# Substitutions in a minibinder against a Streptomyces DUF5753 protein

The starting design is an 89-residue minibinder that rests its third and fourth helices against a DUF5753 domain-containing protein from Streptomyces. All structures and outcomes here are computed, and none has been confirmed by experiment.

Target sequence: MGPDPAAEMMEDSFHREFVSQLRPFDMAQVSTPRYMSSIRMTPVRKSLEVWFHDLTIMETPPYPVAYTKLDLAFVEYQEAVLLTKGLRGWQYLFADVSLADPGMSDIGETLEQGFEVLPAIFPDDDFSPLIERLEARL

Starting binder: SRKELLKRIKERVARFVRGFKGGDDELVKAAYELMKEIYKELKDNLNPKDVAESFVEAIKLLVQEAKAKGISEETIMRVINAAVLVKNN

Computed backbone of the complex, before any changes:
């Protein structure tokens, strides 16, 4: 007994169209590949959306829930990398997500620990706005 | 005691960084394994609050020693990211 052909066609068509629109610009290093950030290219000329894809989430259903839209333009993304020092998971601070949800708690904890460490190491940097973004999502 | 344990851990971290001879990728991986061993030792001997504080102190020293040795800021951030993941494993 194979899966329902209509379900496979719908999921494949929907997923294929969305993914076909993505143009990656930031990916994890080969040794620790865990994410991909992309610009979404659509036929309608609007501001370019920036999407974040956590590859570990792609391995678990439901698909394609692993894709997260960021509230950042491309230039703002580059600035945010510098502010966050590239702290793993920093992209979620700029998305409409809850880090308190089941399945997100490891990411929330990683970010919490990161902000315990970063101010001790970079005492001249002001991490308060980023910490506020984290607190709003816990 | 917490003071004696932390002193021994700090000496271990300093010795690791000063003696390390590999490249940057090897440093990041070795630092992760060291911090994993340190975290386990802290958890086995201290209450949760003291574990958290002592672990941050160990990371801070690791970074300070790496900076003193001339390790790049990029590699130092890779080390920090790896160390943060130890608690989450």

On binder helix 3, I59 lies against target V117 and V63 against target I121. On helix 4, M77 meets target K85, L118 and F122, I80 meets target I121, and N81 hydrogen-bonds to the backbone of a target loop. Farther along, V84, K87 and N88 face the target helix around T110 and Q113, while binder L85 touches target R88.

Each mutant is made from and compared with the reference, the best design up to that point.

## F55H and V63I

Is the F55H, V63I mutant at least as good as the starting design?

No, it is predicted to fall short, and both substitutions are dropped. Binder F55 only grazes target Q113, while V63 sits against target I121. Histidine makes the first position more polar and isoleucine makes the second bulkier. The mutant cannot be placed reliably on the target, and either change could be responsible.

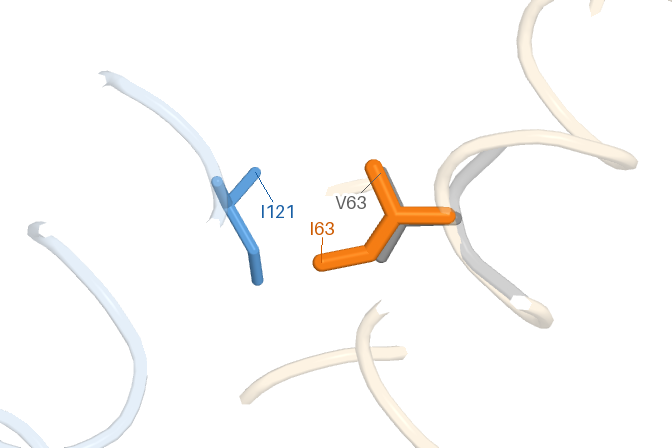
V63I beside target I121, with the mutant laid onto the earlier pose, the old side chain in gray, the new one in orange and the target in blue. Dashes in these pictures mark polar contacts in a single prediction; the discussion ignores those that don't recur across predictions.

## V84R

Does V84R do anything to binding?

Yes, it greatly weakens predicted binding and is not kept. Binder V84 nestles against target T110, Q113 and G114, where the glycine leaves the helix surface open to close packing. With arginine, no dependable complex emerges. A long, charged side chain is probably hard to accommodate there.

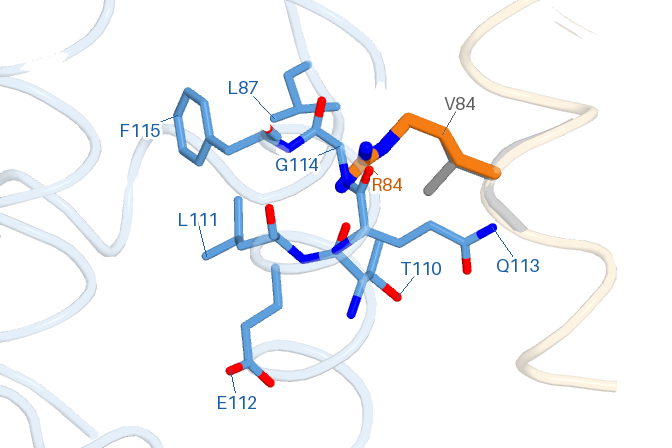
V84R laid onto the earlier pose, with target L87 and T110 through F115.

## M77V

Would it be fair to call M77V a better binder than the reference?

No, it is predicted to bind worse, so methionine stays. Binder M77 reaches target L118, F122 and K85, a largely hydrophobic patch that suits a long, flexible side chain. The mutant's placement is uncertain, but valine is probably too short to cover the patch, and it is also less favorable in a helix.

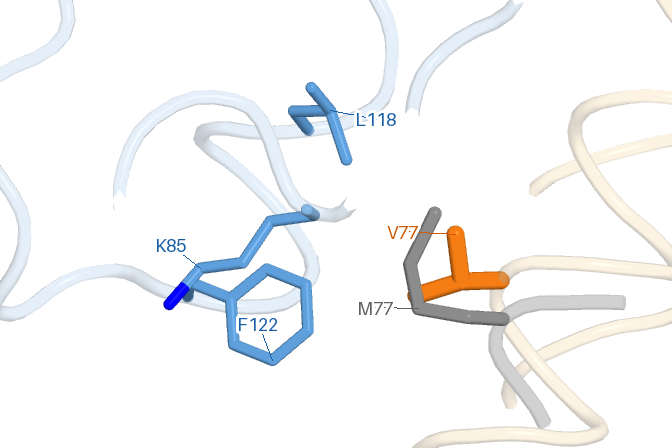
M77V with target K85, L118 and F122.

## N81Q

Is N81Q likely to hurt the interaction?

Yes, the predicted loss is large, and asparagine is retained. Binder N81 hydrogen-bonds to the backbone of target G86 and R88 and leans on target L87. Glutamine carries the same amide one carbon farther out, yet gives no trustworthy binding position. This suggests that the bonds to the loop depend on exact reach.

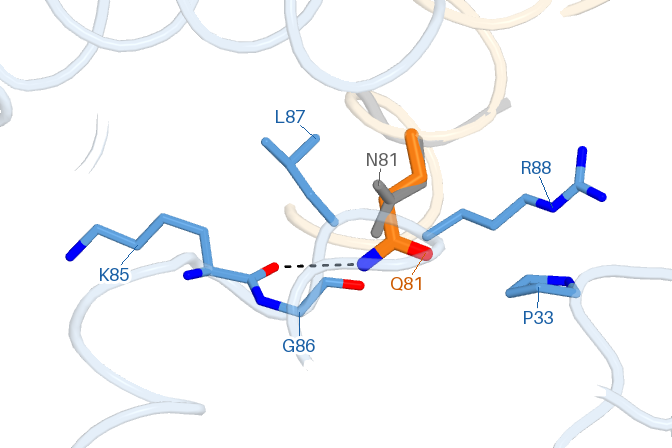
N81Q with target P33 and K85 through R88.

## K60I and N88L

Do K60I and N88L make the binder less effective?

No, it is predicted to be more effective, and this mutant becomes the reference. Binder K60 hardly reaches target A120, whereas I60 lies against target V117 and A120. Binder L88 gives up the asparagine's hydrogen bond to target T110 and instead packs against target D106 and T110.

Elsewhere, binder F55, V56 and I80 gain contact with target Q113, E116 and V117, respectively. Broader nonpolar packing is a plausible cause, though neither substitution can take the credit alone.

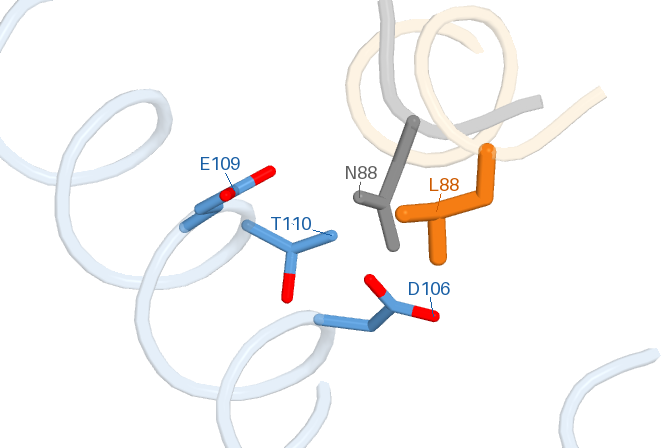
N88L with target D106, E109 and T110.

## L88M

Does L88M clear the bar set by the new reference?

Yes, it surpasses it in the prediction and is carried forward along with I60. Binder L88 touches target D106 and T110, while M88 keeps only the contact with D106. Flexible methionine may settle more easily against this polar surface, but the contacts do not explain the gain.

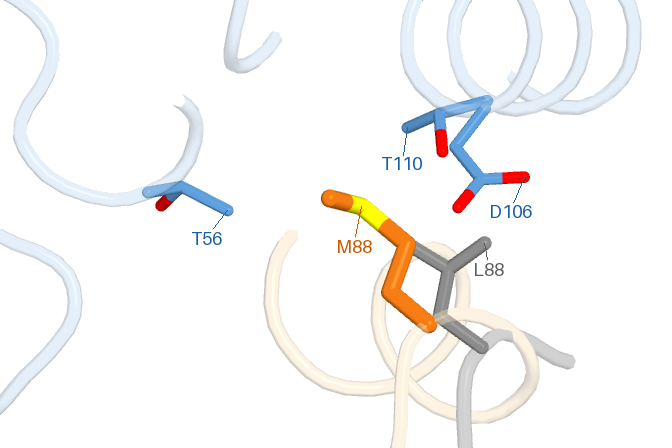
L88M with target T56, D106 and T110.

## V56S and V84Y

Do V56S and V84Y have any effect on binding?

Yes, modelled binding is much weaker, and neither is kept. In the reference, binder V56 rests on target E116, and V84 on target T110 and Q113. The mutant has no convincing position on the target. Serine offers less packing surface and the tyrosine ring may crowd the target helix, but their effects cannot be separated.

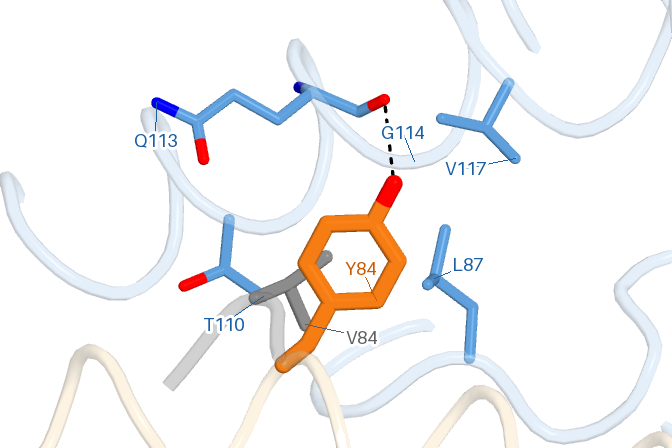
V84Y with target L87, T110, Q113, G114 and V117.

## I60K and M88H

Can the I60K, M88H mutant be called a better binder than the reference?

No, it is predicted to bind far worse and is set aside. Binder I60 covers target V117 and A120, but K60 only brushes target A120 and I121. Where M88 simply touches target D106, H88 packs against and hydrogen-bonds to target D106 and E109, with a backbone hydrogen bond to target Q113.

Binder K87 gains a salt bridge to target E116, and I80 and V84 gain contact with target I121 and G114. On helix 3, however, F55 and V56 lose their packing and K67 loses its hydrogen bond to the backbone of target I121. The gains on helix 4 apparently fail to offset a loosened helix 3.

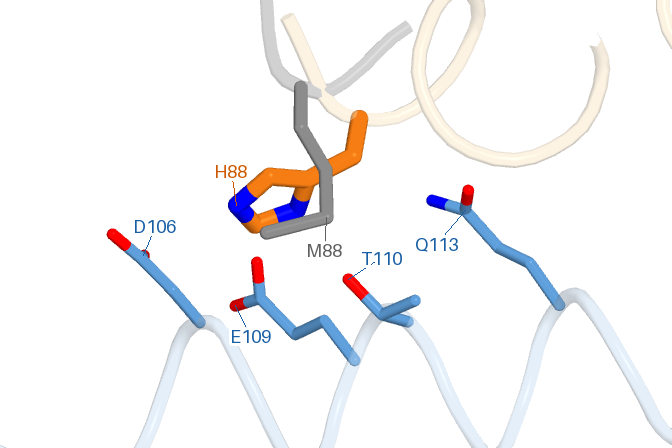
M88H with target D106, E109, T110 and Q113, the old binder laid onto the new pose.

## I60L and L85M

Should I60L and L85M be expected to harm the interaction?

Yes, the computed harm is severe, so the reference stands. Binder I60 contacts target V117 and A120, and binder L85 contacts target R88. Both replacements remain hydrophobic, yet no reliable complex results. Side-chain shape may matter at either site, but the contacts do not account for so large a loss.

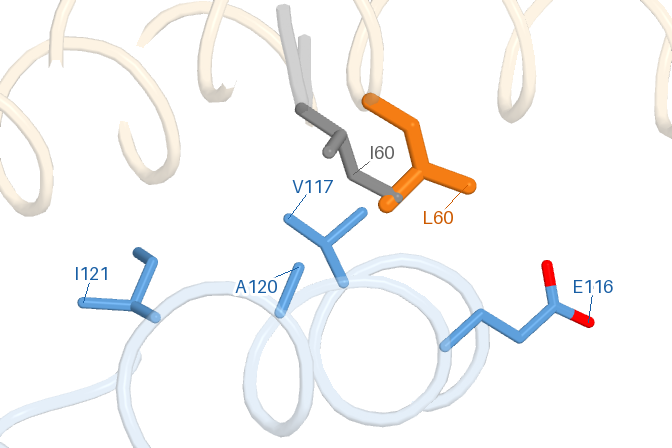
I60L with target E116, V117, A120 and I121.

## N81Q and A83H

Do N81Q and A83H together leave the binder less effective?

Yes, far less effective by prediction, and both are discarded. Binder N81 holds the backbone of target G86 and R88, while A83 just skims target Q113. The mutant's own contacts are uncertain. Since N81Q alone is very damaging in the starting design, it could explain this result, and little can be concluded about histidine at 83.

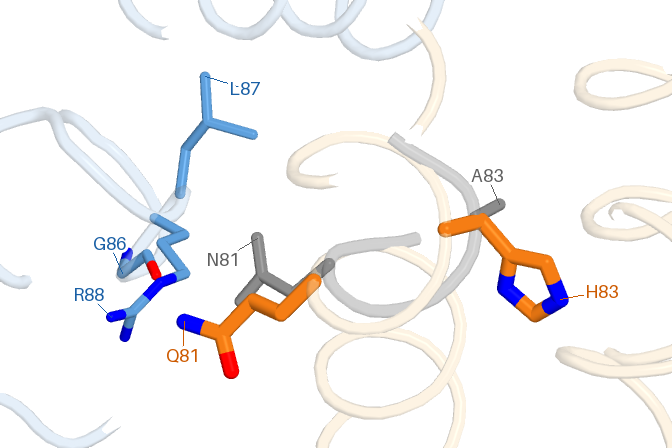
N81Q and A83H laid onto the earlier pose, with target G86, L87 and R88.

## K67Q and V84D

Does the K67Q, V84D mutant measure up to the reference?

No, it is predicted to fall far short and is not adopted. Binder K67 hydrogen-bonds to the backbone of target I121, and V84 presses against target T110 and Q113. No clear binding arrangement is found for the mutant. Burying a charge at 84 is a likely problem, consistent with V84R, though K67Q may contribute.

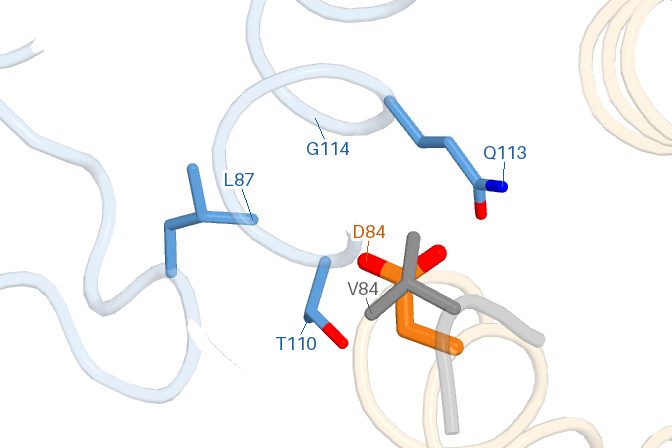
V84D with target L87, T110, Q113 and G114.

## V63G and V84L

Do V63G and V84L change binding at all?

Yes, they strengthen predicted binding, and this mutant becomes the reference. Binder L84 keeps the valine's contacts with target T110 and Q113, while G63 nearly loses touch with target I121. Neighboring binder Q64 now lies against I121 and hydrogen-bonds to the backbone of target A120. Binder V56 replaces F55 against target Q113, and M88 leaves target D106.

Leucine may fill its site better, or glycine may let helix 3 settle differently. The pairing leaves open which matters.

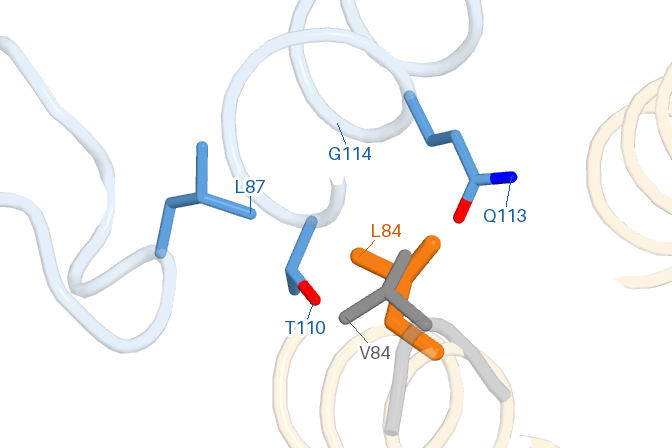
V84L with target L87, T110, Q113 and G114.

## E73Q and I76M

Is the E73Q, I76M mutant a better binder than the reference?

No, it is predicted to be about equal, so the reference is unchanged. Binder Q73 still lies against target K85 and F122 but lacks the glutamate's salt bridge to K85. Binder M76 reaches target F122, which I76 only grazes. Binder L84 also gains target G114, while I80 loses target V117. These changes may each be minor, or they may cancel.

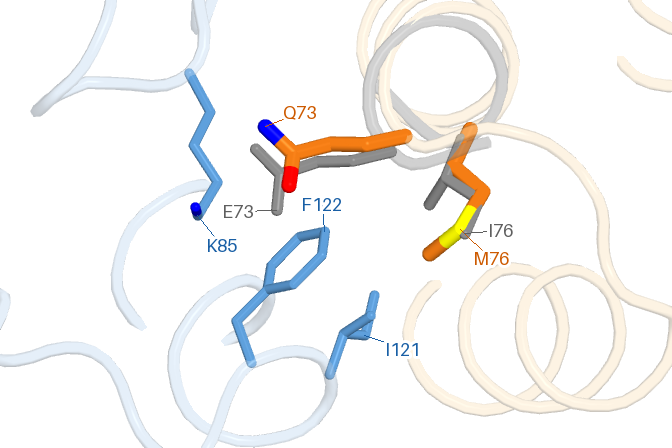
E73Q and I76M with target K85, I121 and F122.

## K67A and L85F

Are K67A and L85F likely to damage the interaction?

No, it is expected to stay about the same, and neither is carried forward. Binder A67 loses the lysine's hydrogen bond to the backbone of target I121. Binder L85, which now rests on target P33, gives way to a phenylalanine against target R88. The hydrogen bond seems dispensable, unless the aromatic contact compensates for it.

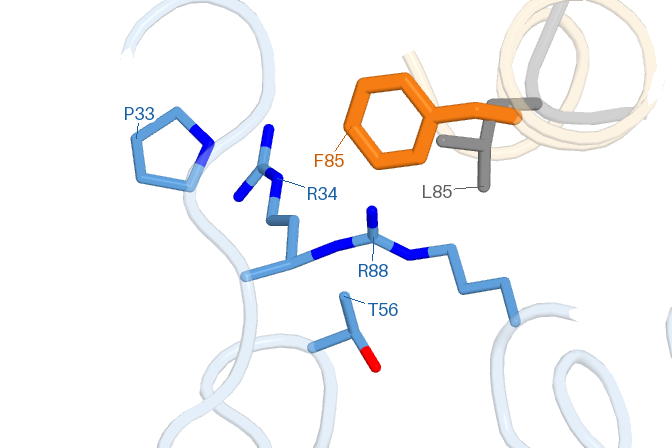
L85F with target P33, R34, T56 and R88.

## I60K and L85A

Do I60K and L85A render the binder less effective?

No, it is modelled as about equally effective, and the reference stays. Binder K60 retains the isoleucine's contacts with target V117 and A120 and adds target E116. Binder A85 loses target P33 and finds no steady partner, while Q64 gains packing against target A120.

Unlike in the M88H mutant, lysine lies along the target helix here, so its hydrocarbon stem may stand in for isoleucine when the surroundings allow.

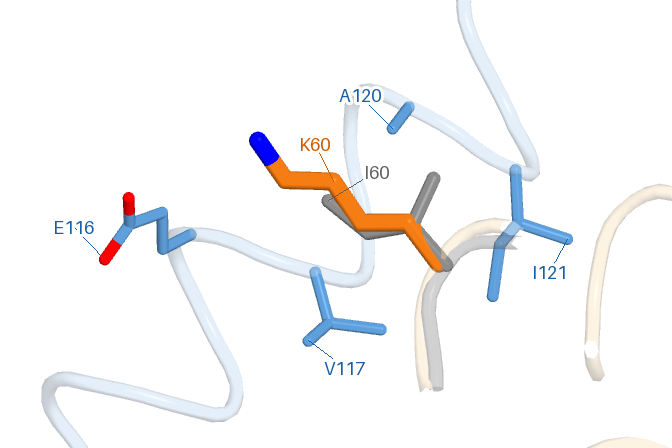
I60K with target E116, V117, A120 and I121.

## I60K and K87P

Is the I60K, K87P mutant at least as good as the reference?

Yes, it roughly matches the reference in the prediction, without replacing it. Binder K60 again adds target E116 to the isoleucine's contacts, and K67 gains packing against target I121. Binder P87 loses the lysine's packing and salt bridge with target E109. Proline usually disrupts helices, but it may cost little this close to the end of the chain.

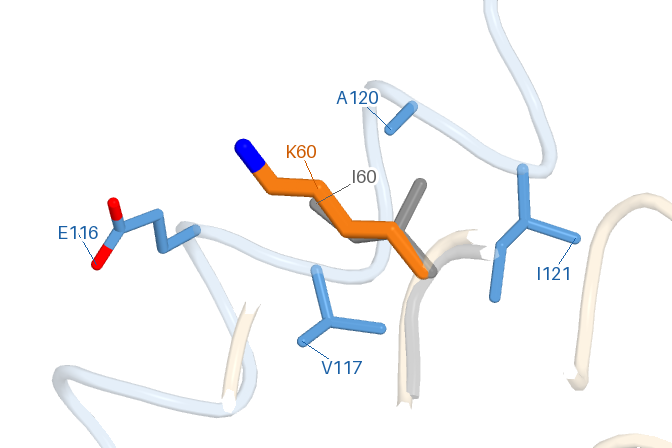
I60K beside target E116, V117, A120 and I121.

## The final design

Which design comes out best?

The one reached with V63G and V84L, which is predicted to bind far better than the start. In all, it carries K60I, V63G, V84L and N88M, and its interface is modelled with confidence.

Final binder: SRKELLKRIKERVARFVRGFKGGDDELVKAAYELMKEIYKELKDNLNPKDVAESFVEAIILLGQEAKAKGISEETIMRVINAALLVKMN

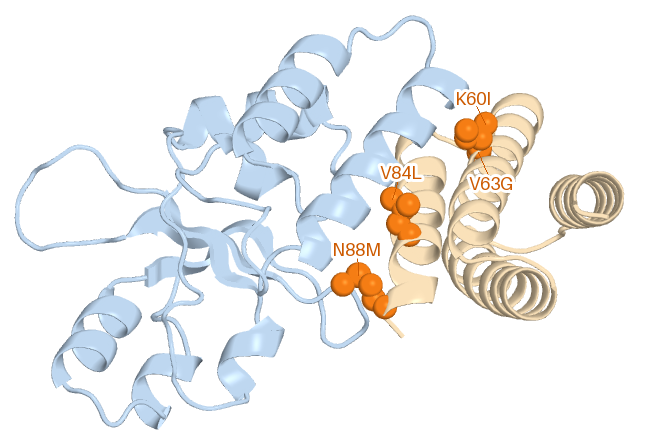
The whole final complex, with the target in pale blue, the binder in pale orange and the side chains that differ from the start as orange spheres.

What does this target want from a binder?

The predictions favor nonpolar packing along the target helix from T110 to I121, joined to precise hydrogen bonds with the neighboring loop. On binder helix 4, they favor asparagine at 81 for the backbone of target G86 and R88, and a long methionine at 77 for target K85, L87 and L118. At binder 84, they favor a medium aliphatic side chain, leucine in the best design, against target T110 and Q113.

Binder I59, I60 and I80 cover the hydrophobic patch of target V117, A120 and I121, supported by binder Q64. Lysine can serve at 60 where it keeps that packing. Methionine is preferred to leucine at 88, although it has no steady contact in the final model. Binder positions 67, 73, 76, 85 and 87 appear more forgiving in the final design, on the evidence of paired substitutions.

The predictions argue against lengthening N81, shortening M77 to valine, or putting arginine at 84. Aspartate and tyrosine at 84 also look unfavorable, though each comes with another substitution. Extra hydrogen bonds near the binder's tail appear to be a poor trade when helix 3 loses its packing.